# Mutations in a nanobody directed at a DUF7264 domain

The target is a DUF7264 domain-containing protein from Actinomycetes.

Target sequence: MAGLGWTPYYEDINLRDGQDWITRIPRDAREGPIPAGTTTEVEWANGTTWAGEIEDDAVVFRVESEQADFIPQGTEHTIWVRYPNGDTETFDDYPFYVGKARRNAFTVRN

Starting nanobody, numbered sequentially along the chain: DVQLVESGGGLVQPGGSLRLSCAASESLSSFALMAWYRQGPGEQRELVAVISFRGRTFYADSVKGRFTISRDNAKNMVYLLMSNLRPEDTAVYYCNRVNYDPWGQGTQVTVSS

Co-folded model of the target and the binder:
């Protein structure tokens, strides 16, 4: 049944050697504001995590090149969003995006 | 090239339990996200449960509280423990990585009196 299951979006994370990775993913306005206490992170297959922020109902990442340069080409990622659950006093985790690291894509037309 | 083989399905009565297994031919540590999907008769394949490298999980609402996904990296296994099964859980269950197009044969789960 369409609409009853959650399926993450697919997007590669494009990284360039020596550049910060900065991205903003706004929430669809039809879904309402992002709940207070929501957290977000990128989880890489190699165990590395990058903490993000929630700003103005958007998921925001600002990752310095020193950290971003260590992610190899093709490493798989998941961007998680964690909503607080006041009923259980826990979090509901959603895999928002999945994909791979793509290094230096600026020079490749795709 | 990693092969994923599902097993553990069968015929079970409503309220029963099953544990599905997904065997990988190589280390699972290279995959950020492993998932179980299912496809019922005449339906589209749907996401059931997800587990990350660090053990973070997500469940479809229809199975939350009844199903538990786990992974054992030492054995290169992913599991789906299904409890309190209902007839609507009848489906072919597939294990896969989220970004991978080839699907295995799956394992049939039938919940019937």
């Amino acid at each position: 049944m369409a609409g009853l299951g959650w399926t993450p979006y697919y997007e590669d994370i494009n990284l360039r050697d020596g550049q910060d990775w900065i991205t903003r993913i706004p929430r669809d306005a039809r879904e309402g504001p992002i709940p207070a206490g929501t957290t977000t992170e990128v989880e890489w297959a190699n165990g590395t995590t990058w903490a993000g922020e929630i700003e103005d109902d958007a998921v925001v990442f600002r990752v310095e090149s020193e950290q971003a340069d260590f992610i190899p080409q093709g490493t798989e990622h998941t961007i998680w969003v964690r909503y607080p659950n006041g009923d259980t006093e826990t979090f509901d985790d959603y895999p928002f995006y999945v994909g791979k690291a793509r290094r230096n894509a600026f020079t490749v037309r795709n | 090239d990693v092969q994923l083989v599902e097993s553990g399905g069968g015929l079970v009565q409503p309220g029963g339990s099953l544990r599905l297994s997904c065997a990988a031919s190589e280390s699972l540590s290279s995959f950020a996200l492993m998932a179980w999907y299912r496809q019922g008769p005449g339906e589209q394949r749907e996401l059931v449960a997800v587990i990350s490298f660090r053990g973070r999980t997500f469940y479809a609402d229809s199975v939350k509280g009844r199903f538990t996904i786990s992974r054992d990296n030492a054995k290169n296994m992913v599991y789906l423990l299904m409890s309190n099964l209902r007839p609507e859980d009848t489906a072919v269950y597939y294990c896969n990585r989220v970004n991978y197009d080839p699907w295995g044969q799956g394992t049939q789960v039938t919940v019937s009196s």

All structures and outcomes here are computed, and none has been checked by experiment.

## CDR1 and CDR2 against the target's strands

The first variant pairs S52I with R56V in the binder's CDR2 and comes out behind in the prediction. In the parent (the best design so far), S52 hydrogen-bonds to the target's E43, and R56 forms salt bridges with its E41 and D93. Both also rest on the target's W80. Isoleucine and valine can supply none of these polar interactions, which may explain why the variant finds no reliable binding position.

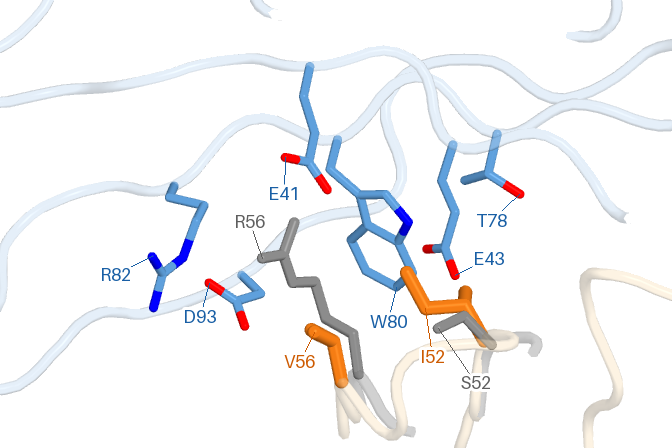
R56V and S52I laid onto the parent's pose near the target's E41, E43, W80 and D93, with old side chains in gray, new ones in orange and target residues in blue. Here and below, any dashes link polar atoms that lie close in one sampled model; the text goes by what most predictions agree on, which may be fewer bonds.

L33D, in CDR1, also falls behind the parent. The leucine lies against the target's T78 and W80, whereas the aspartate variant cannot be placed with confidence. A negative charge is probably costly to bury against an aromatic ring, particularly on a surface that is already acidic.

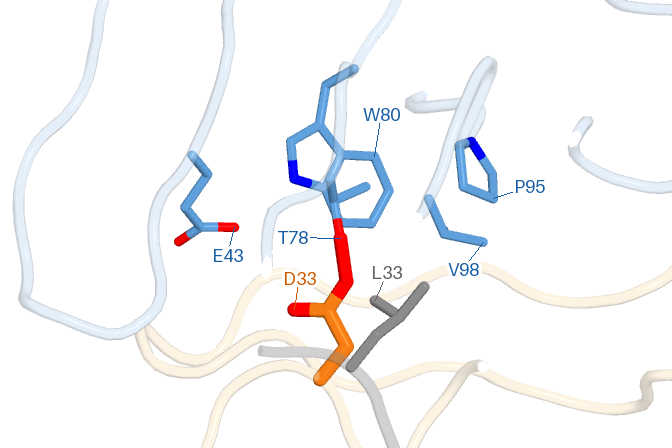
L33D with the target's T78, W80, P95 and V98.

With R54T in CDR2, the prediction again puts the variant behind. The binder's R54 makes a backbone hydrogen bond to the target's E43 and lies along E43 and T49. Threonine is shorter and uncharged, and the complex becomes uncertain, perhaps because this parent needs the arginine's reach.

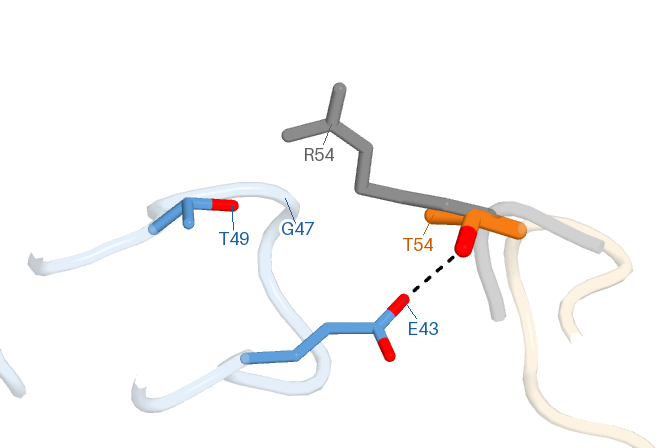
R54T with the target's E43, G47 and T49.

The combination of L33W and S52T comes out behind. Both original residues touch the target's W80, and S52 also bonds to E43. Threonine keeps a hydroxyl but adds a methyl group, while tryptophan is much larger than leucine. No dependable pose emerges, and crowding at either position could be responsible.

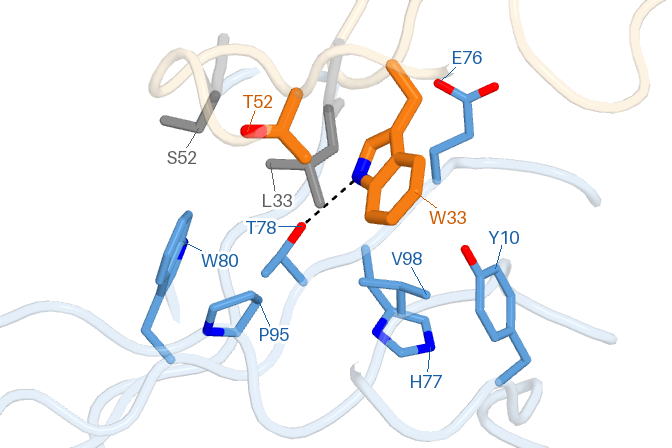
L33W and S52T with the target's E76, T78, W80 and P95.

R54H trails the parent in the prediction. Histidine is shorter than arginine and mostly neutral, so it may be a poor substitute along the target's E43 and T49. The model does not settle on an arrangement that would show what it touches.

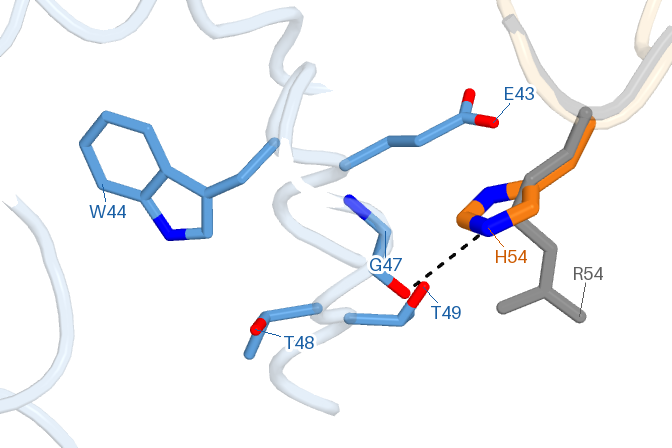
R54H with the target's E43, W44, G47 and T49.

T57K and F58Y, both in CDR2, come out about level with the parent, which is retained. The binder's T57 only grazes the target's W80 and D93, and lysine only grazes D93, without forming a salt bridge. Tyrosine at 58 keeps the phenylalanine's contacts with the target's Y94 and P95 but loses W6. Preserving an aromatic ring of similar size may be enough here.

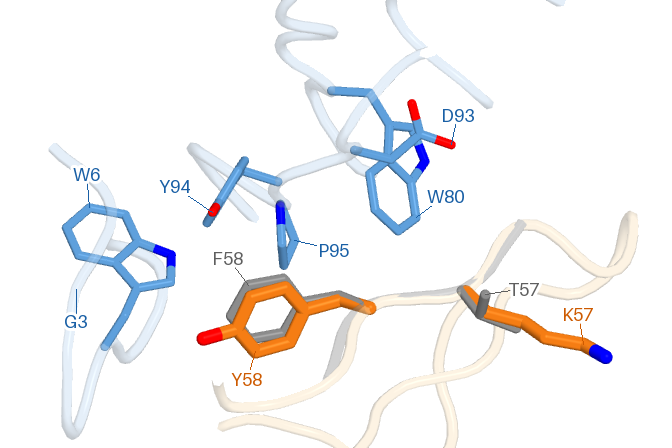
F58Y and T57K with the target's W6, W80, D93, Y94 and P95.

## CDR3 and the target's N-terminal loop, alongside CDR2

A variant carrying R56G and the CDR3 mutation N99F comes out behind. Glycine removes the side chain that pairs with the target's E41 and D93, while phenylalanine replaces an asparagine that touches the target's Y10. The binder's placement is unresolved, so the ring's contribution is unknown, although the missing salt bridges could be reason enough.

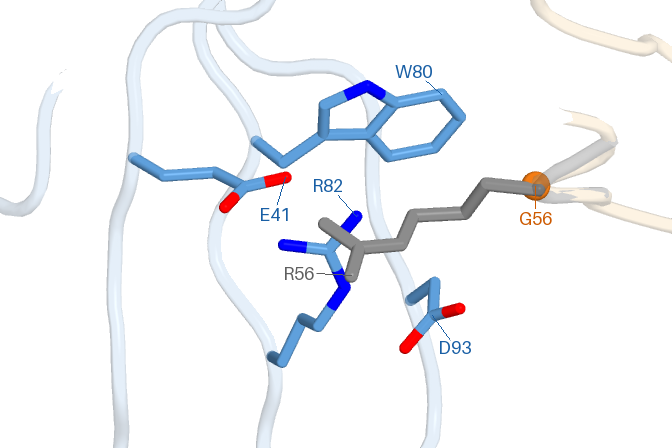
R56G with the target's E41, W80, R82 and D93.

R54T together with N99Y comes out ahead in the prediction and becomes the parent. Where N99 touches only the target's Y10, tyrosine spreads over P8, Y9, Y10 and V98 and hydrogen-bonds to the backbone of P8. The binder's T54 gives up the target's T49 but still bonds to and touches E43, and the binder's A32 loses contact with the target's A45. Since R54T alone is unfavorable, the gain points to the tyrosine, whose ring and hydroxyl appear to anchor CDR3 on the target's loop.

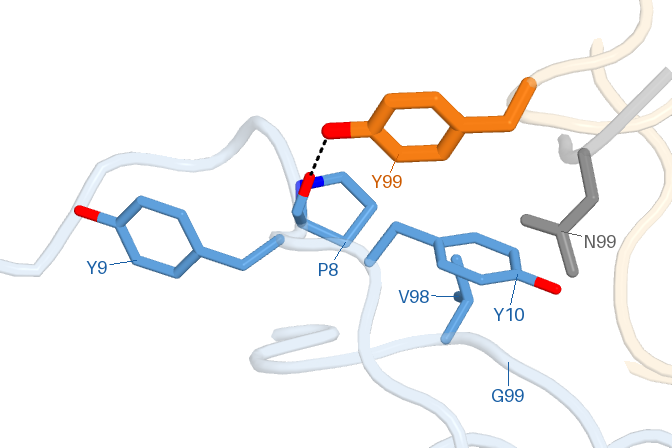
N99Y with the target's P8, Y9, Y10 and V98.

R56M with R97H lands far behind this new parent. The binder's R56 pairs with the target's E41 and D93, and R97 in CDR3 pairs with its E76. Methionine offers length without charge, and histidine is only weakly basic. The pose becomes unreliable, plausibly because salt bridges are removed at two sites at once, even though each arginine also sits near a positive target residue (R82 and K100, respectively).

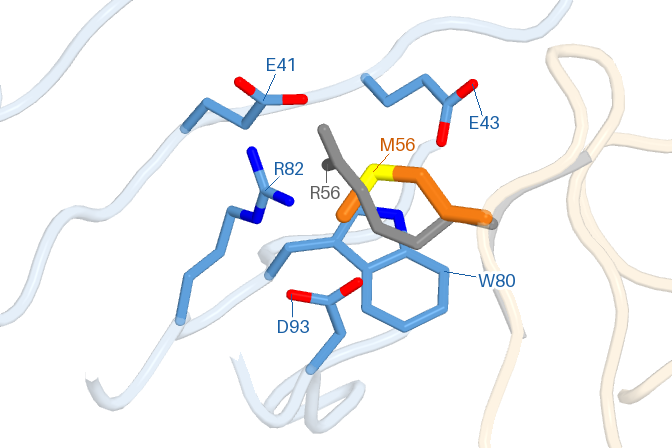
R56M with the target's E41, E43, W80, R82 and D93.

The prediction places F58M with Y99L behind the parent. Methionine keeps the phenylalanine's contacts with the target's W6, Y94 and P95 and adds D93. Leucine still reaches the target's P8, Y10 and V98, but loses Y9 and the hydrogen bond to P8. New contacts from the binder's L33 to the target's P95, and from the binder's V98 to P8, do not compensate. Flexible aliphatic chains may fit less well than the rings, though the two mutations cannot be separated.

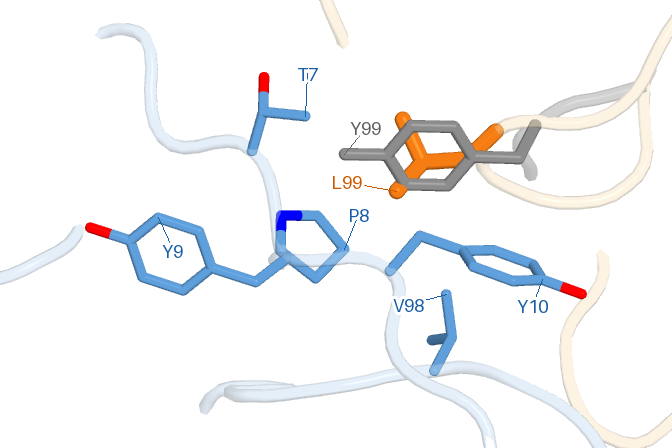
Y99L with the target's P8, Y9, Y10 and V98.

T57W combined with V98A comes out far behind. In the parent, the binder's T57 brushes the target's W80 and D93, and the binder's V98 brushes the target's P8 and V98. Such light contacts do not explain why the variant lacks a credible pose. Added bulk beside the binder's R56, or weaker support for its Y99, are both possibilities.

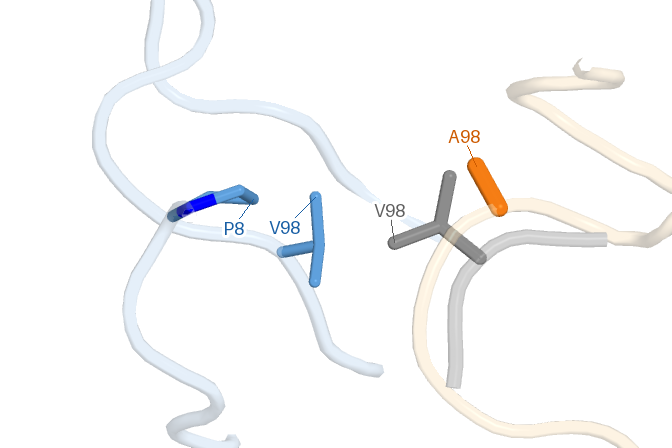
The binder's V98A with the target's P8 and V98.

R97P leaves the prediction essentially unchanged, and the parent stays. The arginine's salt bridge to the target's E76 disappears, and proline makes no consistent contact. That bridge therefore seems dispensable, perhaps because repulsion from the target's K100 offsets it. By inference, R56M is the likelier cause of the earlier loss with R97H.

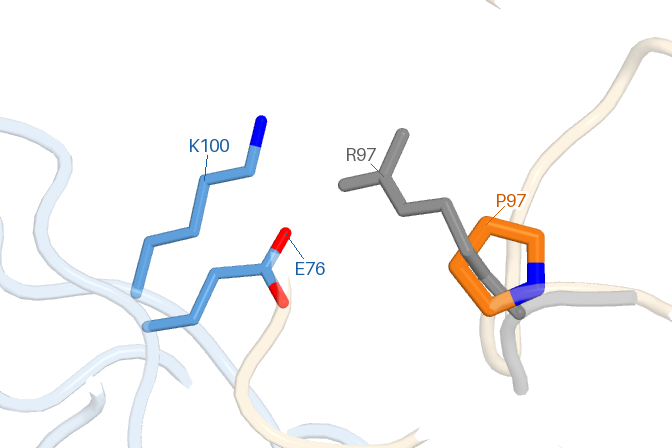
R97P with the target's E76 and K100.

## The surface around the target's W80 and the flanks of CDR1

L33Y and F58W together fall far behind in the prediction. The binder's L33 lies on the target's T78, W80 and V98, and F58 on its W6, Y94 and P95. Both replacements are larger, and the model no longer positions the binder with confidence. As with L33W, the result suggests limited room in this region, without identifying which ring is at fault.

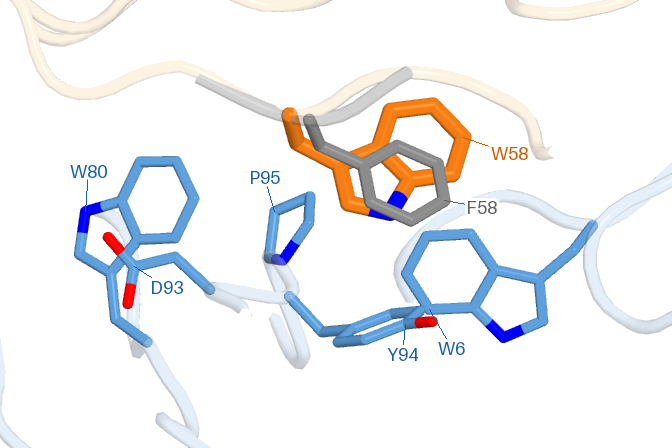
F58W with the target's W6, W80, Y94 and P95.

T54V with F58L comes out behind. Valine resembles threonine in shape but lacks its hydroxyl, and bonds to the target's E43 only through the backbone. Leucine keeps the target's Y94 and P95 but exchanges W6 for L4. Elsewhere, the binder's F53 gains a backbone bond to the target's E43 and contact with N46, its Y100 bonds to the target's Y10, and its R56 stops resting on R82. These shifts apparently fail to make up for the lost hydroxyl, the lost ring, or both.

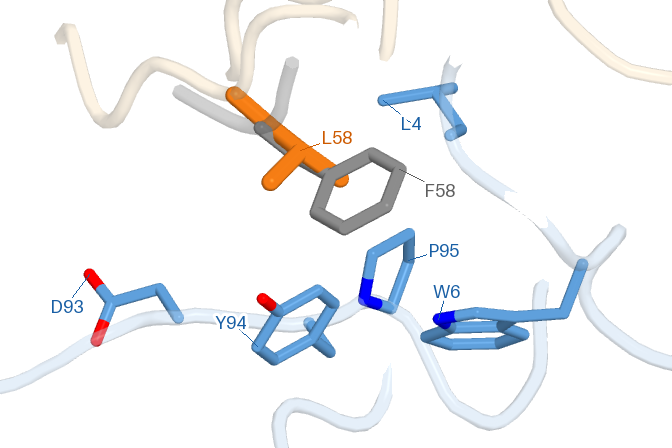
F58L with the target's L4, W6, Y94 and P95.

L33T and the CDR2 mutation F53I move the design ahead in the prediction, and both are carried forward. Threonine touches only the target's T78, giving up the leucine's contacts with W80 and V98. Isoleucine just skims the target's W44 and A45, whereas F53 rests on G47. Meanwhile, the binder's V50 and F58 gain contact with the target's W80, and its A32 regains A45. Smaller side chains may let their neighbors settle closer, but neither mutation can be credited alone.

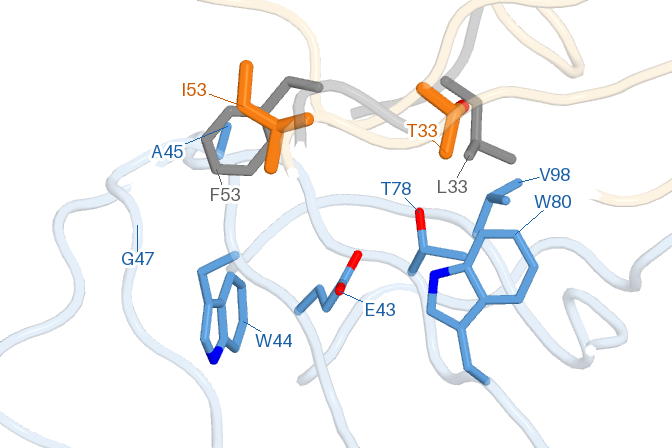
L33T and F53I with the target's W44, A45, G47, T78 and W80.

R56G, now on its own, comes out far behind. In this parent the arginine forms salt bridges with the target's E41, E43 and D93 and lies against W80 and R82. With glycine, no trustworthy pose remains. This isolates position 56 and suggests that the attraction to the acidic cluster, together with the packing, outweighs repulsion from R82.

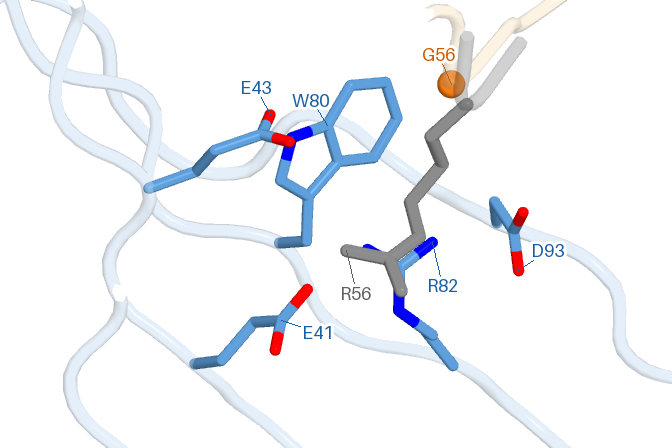
R56G with the target's E41, E43, W80, R82 and D93.

The prediction puts F31A, in CDR1, with S52L far behind the parent. The binder's F31 has only marginal contact with the target's A45 and E76, whereas S52 bonds to E43 and touches W80. The variant's pose is indeterminate. Leucine's bulk and lack of a hydroxyl are a plausible cause, although removing the phenylalanine could also alter the shape of CDR1.

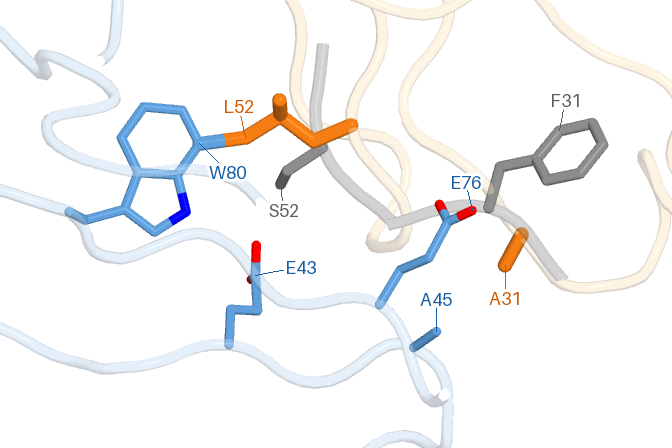
S52L and F31A with the target's E43, A45, E76 and W80.

L28I, also in CDR1, comes out ahead and is kept. Neither leucine nor isoleucine consistently touches the target. The binder's Y100 gains a hydrogen bond to the target's E76, while its A32 and V50 lose their contacts with the target's A45 and W80, respectively. Direct contacts do not account for the gain, which may reflect a small adjustment of the loops.

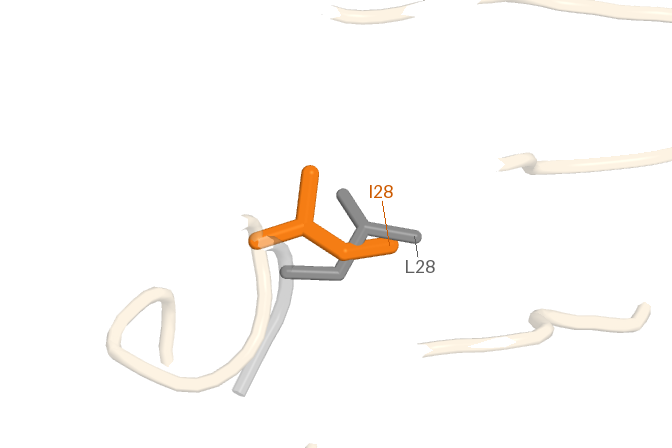
L28I, with no target residue close enough to be drawn.

## The interface as a whole

This last variant is the best design overall, carrying L28I, L33T, F53I, R54T and N99Y. It comes out far ahead of the start in the prediction, and its interface is modelled with confidence.

Final sequence: DVQLVESGGGLVQPGGSLRLSCAASESISSFATMAWYRQGPGEQRELVAVISITGRTFYADSVKGRFTISRDNAKNMVYLLMSNLRPEDTAVYYCNRVYYDPWGQGTQVTVSS

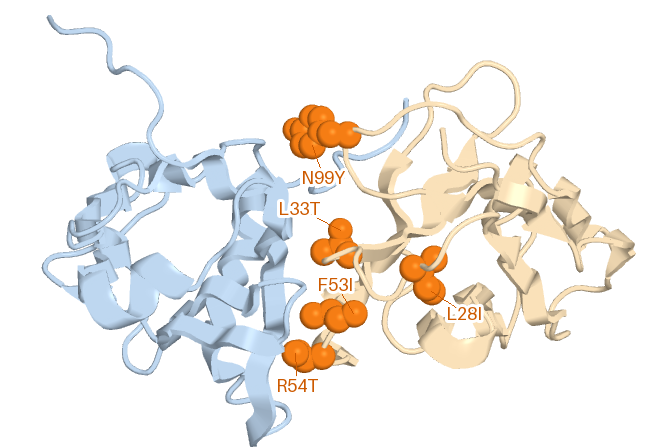
The final complex, with the target in pale blue, the binder in pale orange and the side chains that differ from the start as orange spheres.

The predictions favor a binder anchored at two sites. At the target's acidic cluster of E41, E43 and D93, they favor arginine at binder position 56, supported by the small hydroxyl-bearing S52 and T54, although threonine at 54 fares well only in designs that also carry Y99. At the target's P8–Y10 loop, they favor that tyrosine, which combines broad packing with a hydrogen bond to the target's backbone.

Around the target's W80, Y94 and P95, the preferred designs have phenylalanine at binder position 58, with tyrosine apparently tolerated, and compact, uncharged residues at 33 and 53. The target's E76 is met by the backbone of the binder's A32 and by Y100, while its salt bridge with R97 appears optional. Isoleucine at 28 seems to help indirectly.

The predictions argue against removing R56 or placing a negative charge at 33. With less certainty, because these mutations appear only in pairs, they also disfavor large rings at 33, anything larger than serine at 52, tryptophan at 57 or 58, and aliphatic replacements for the rings at 58 and 99.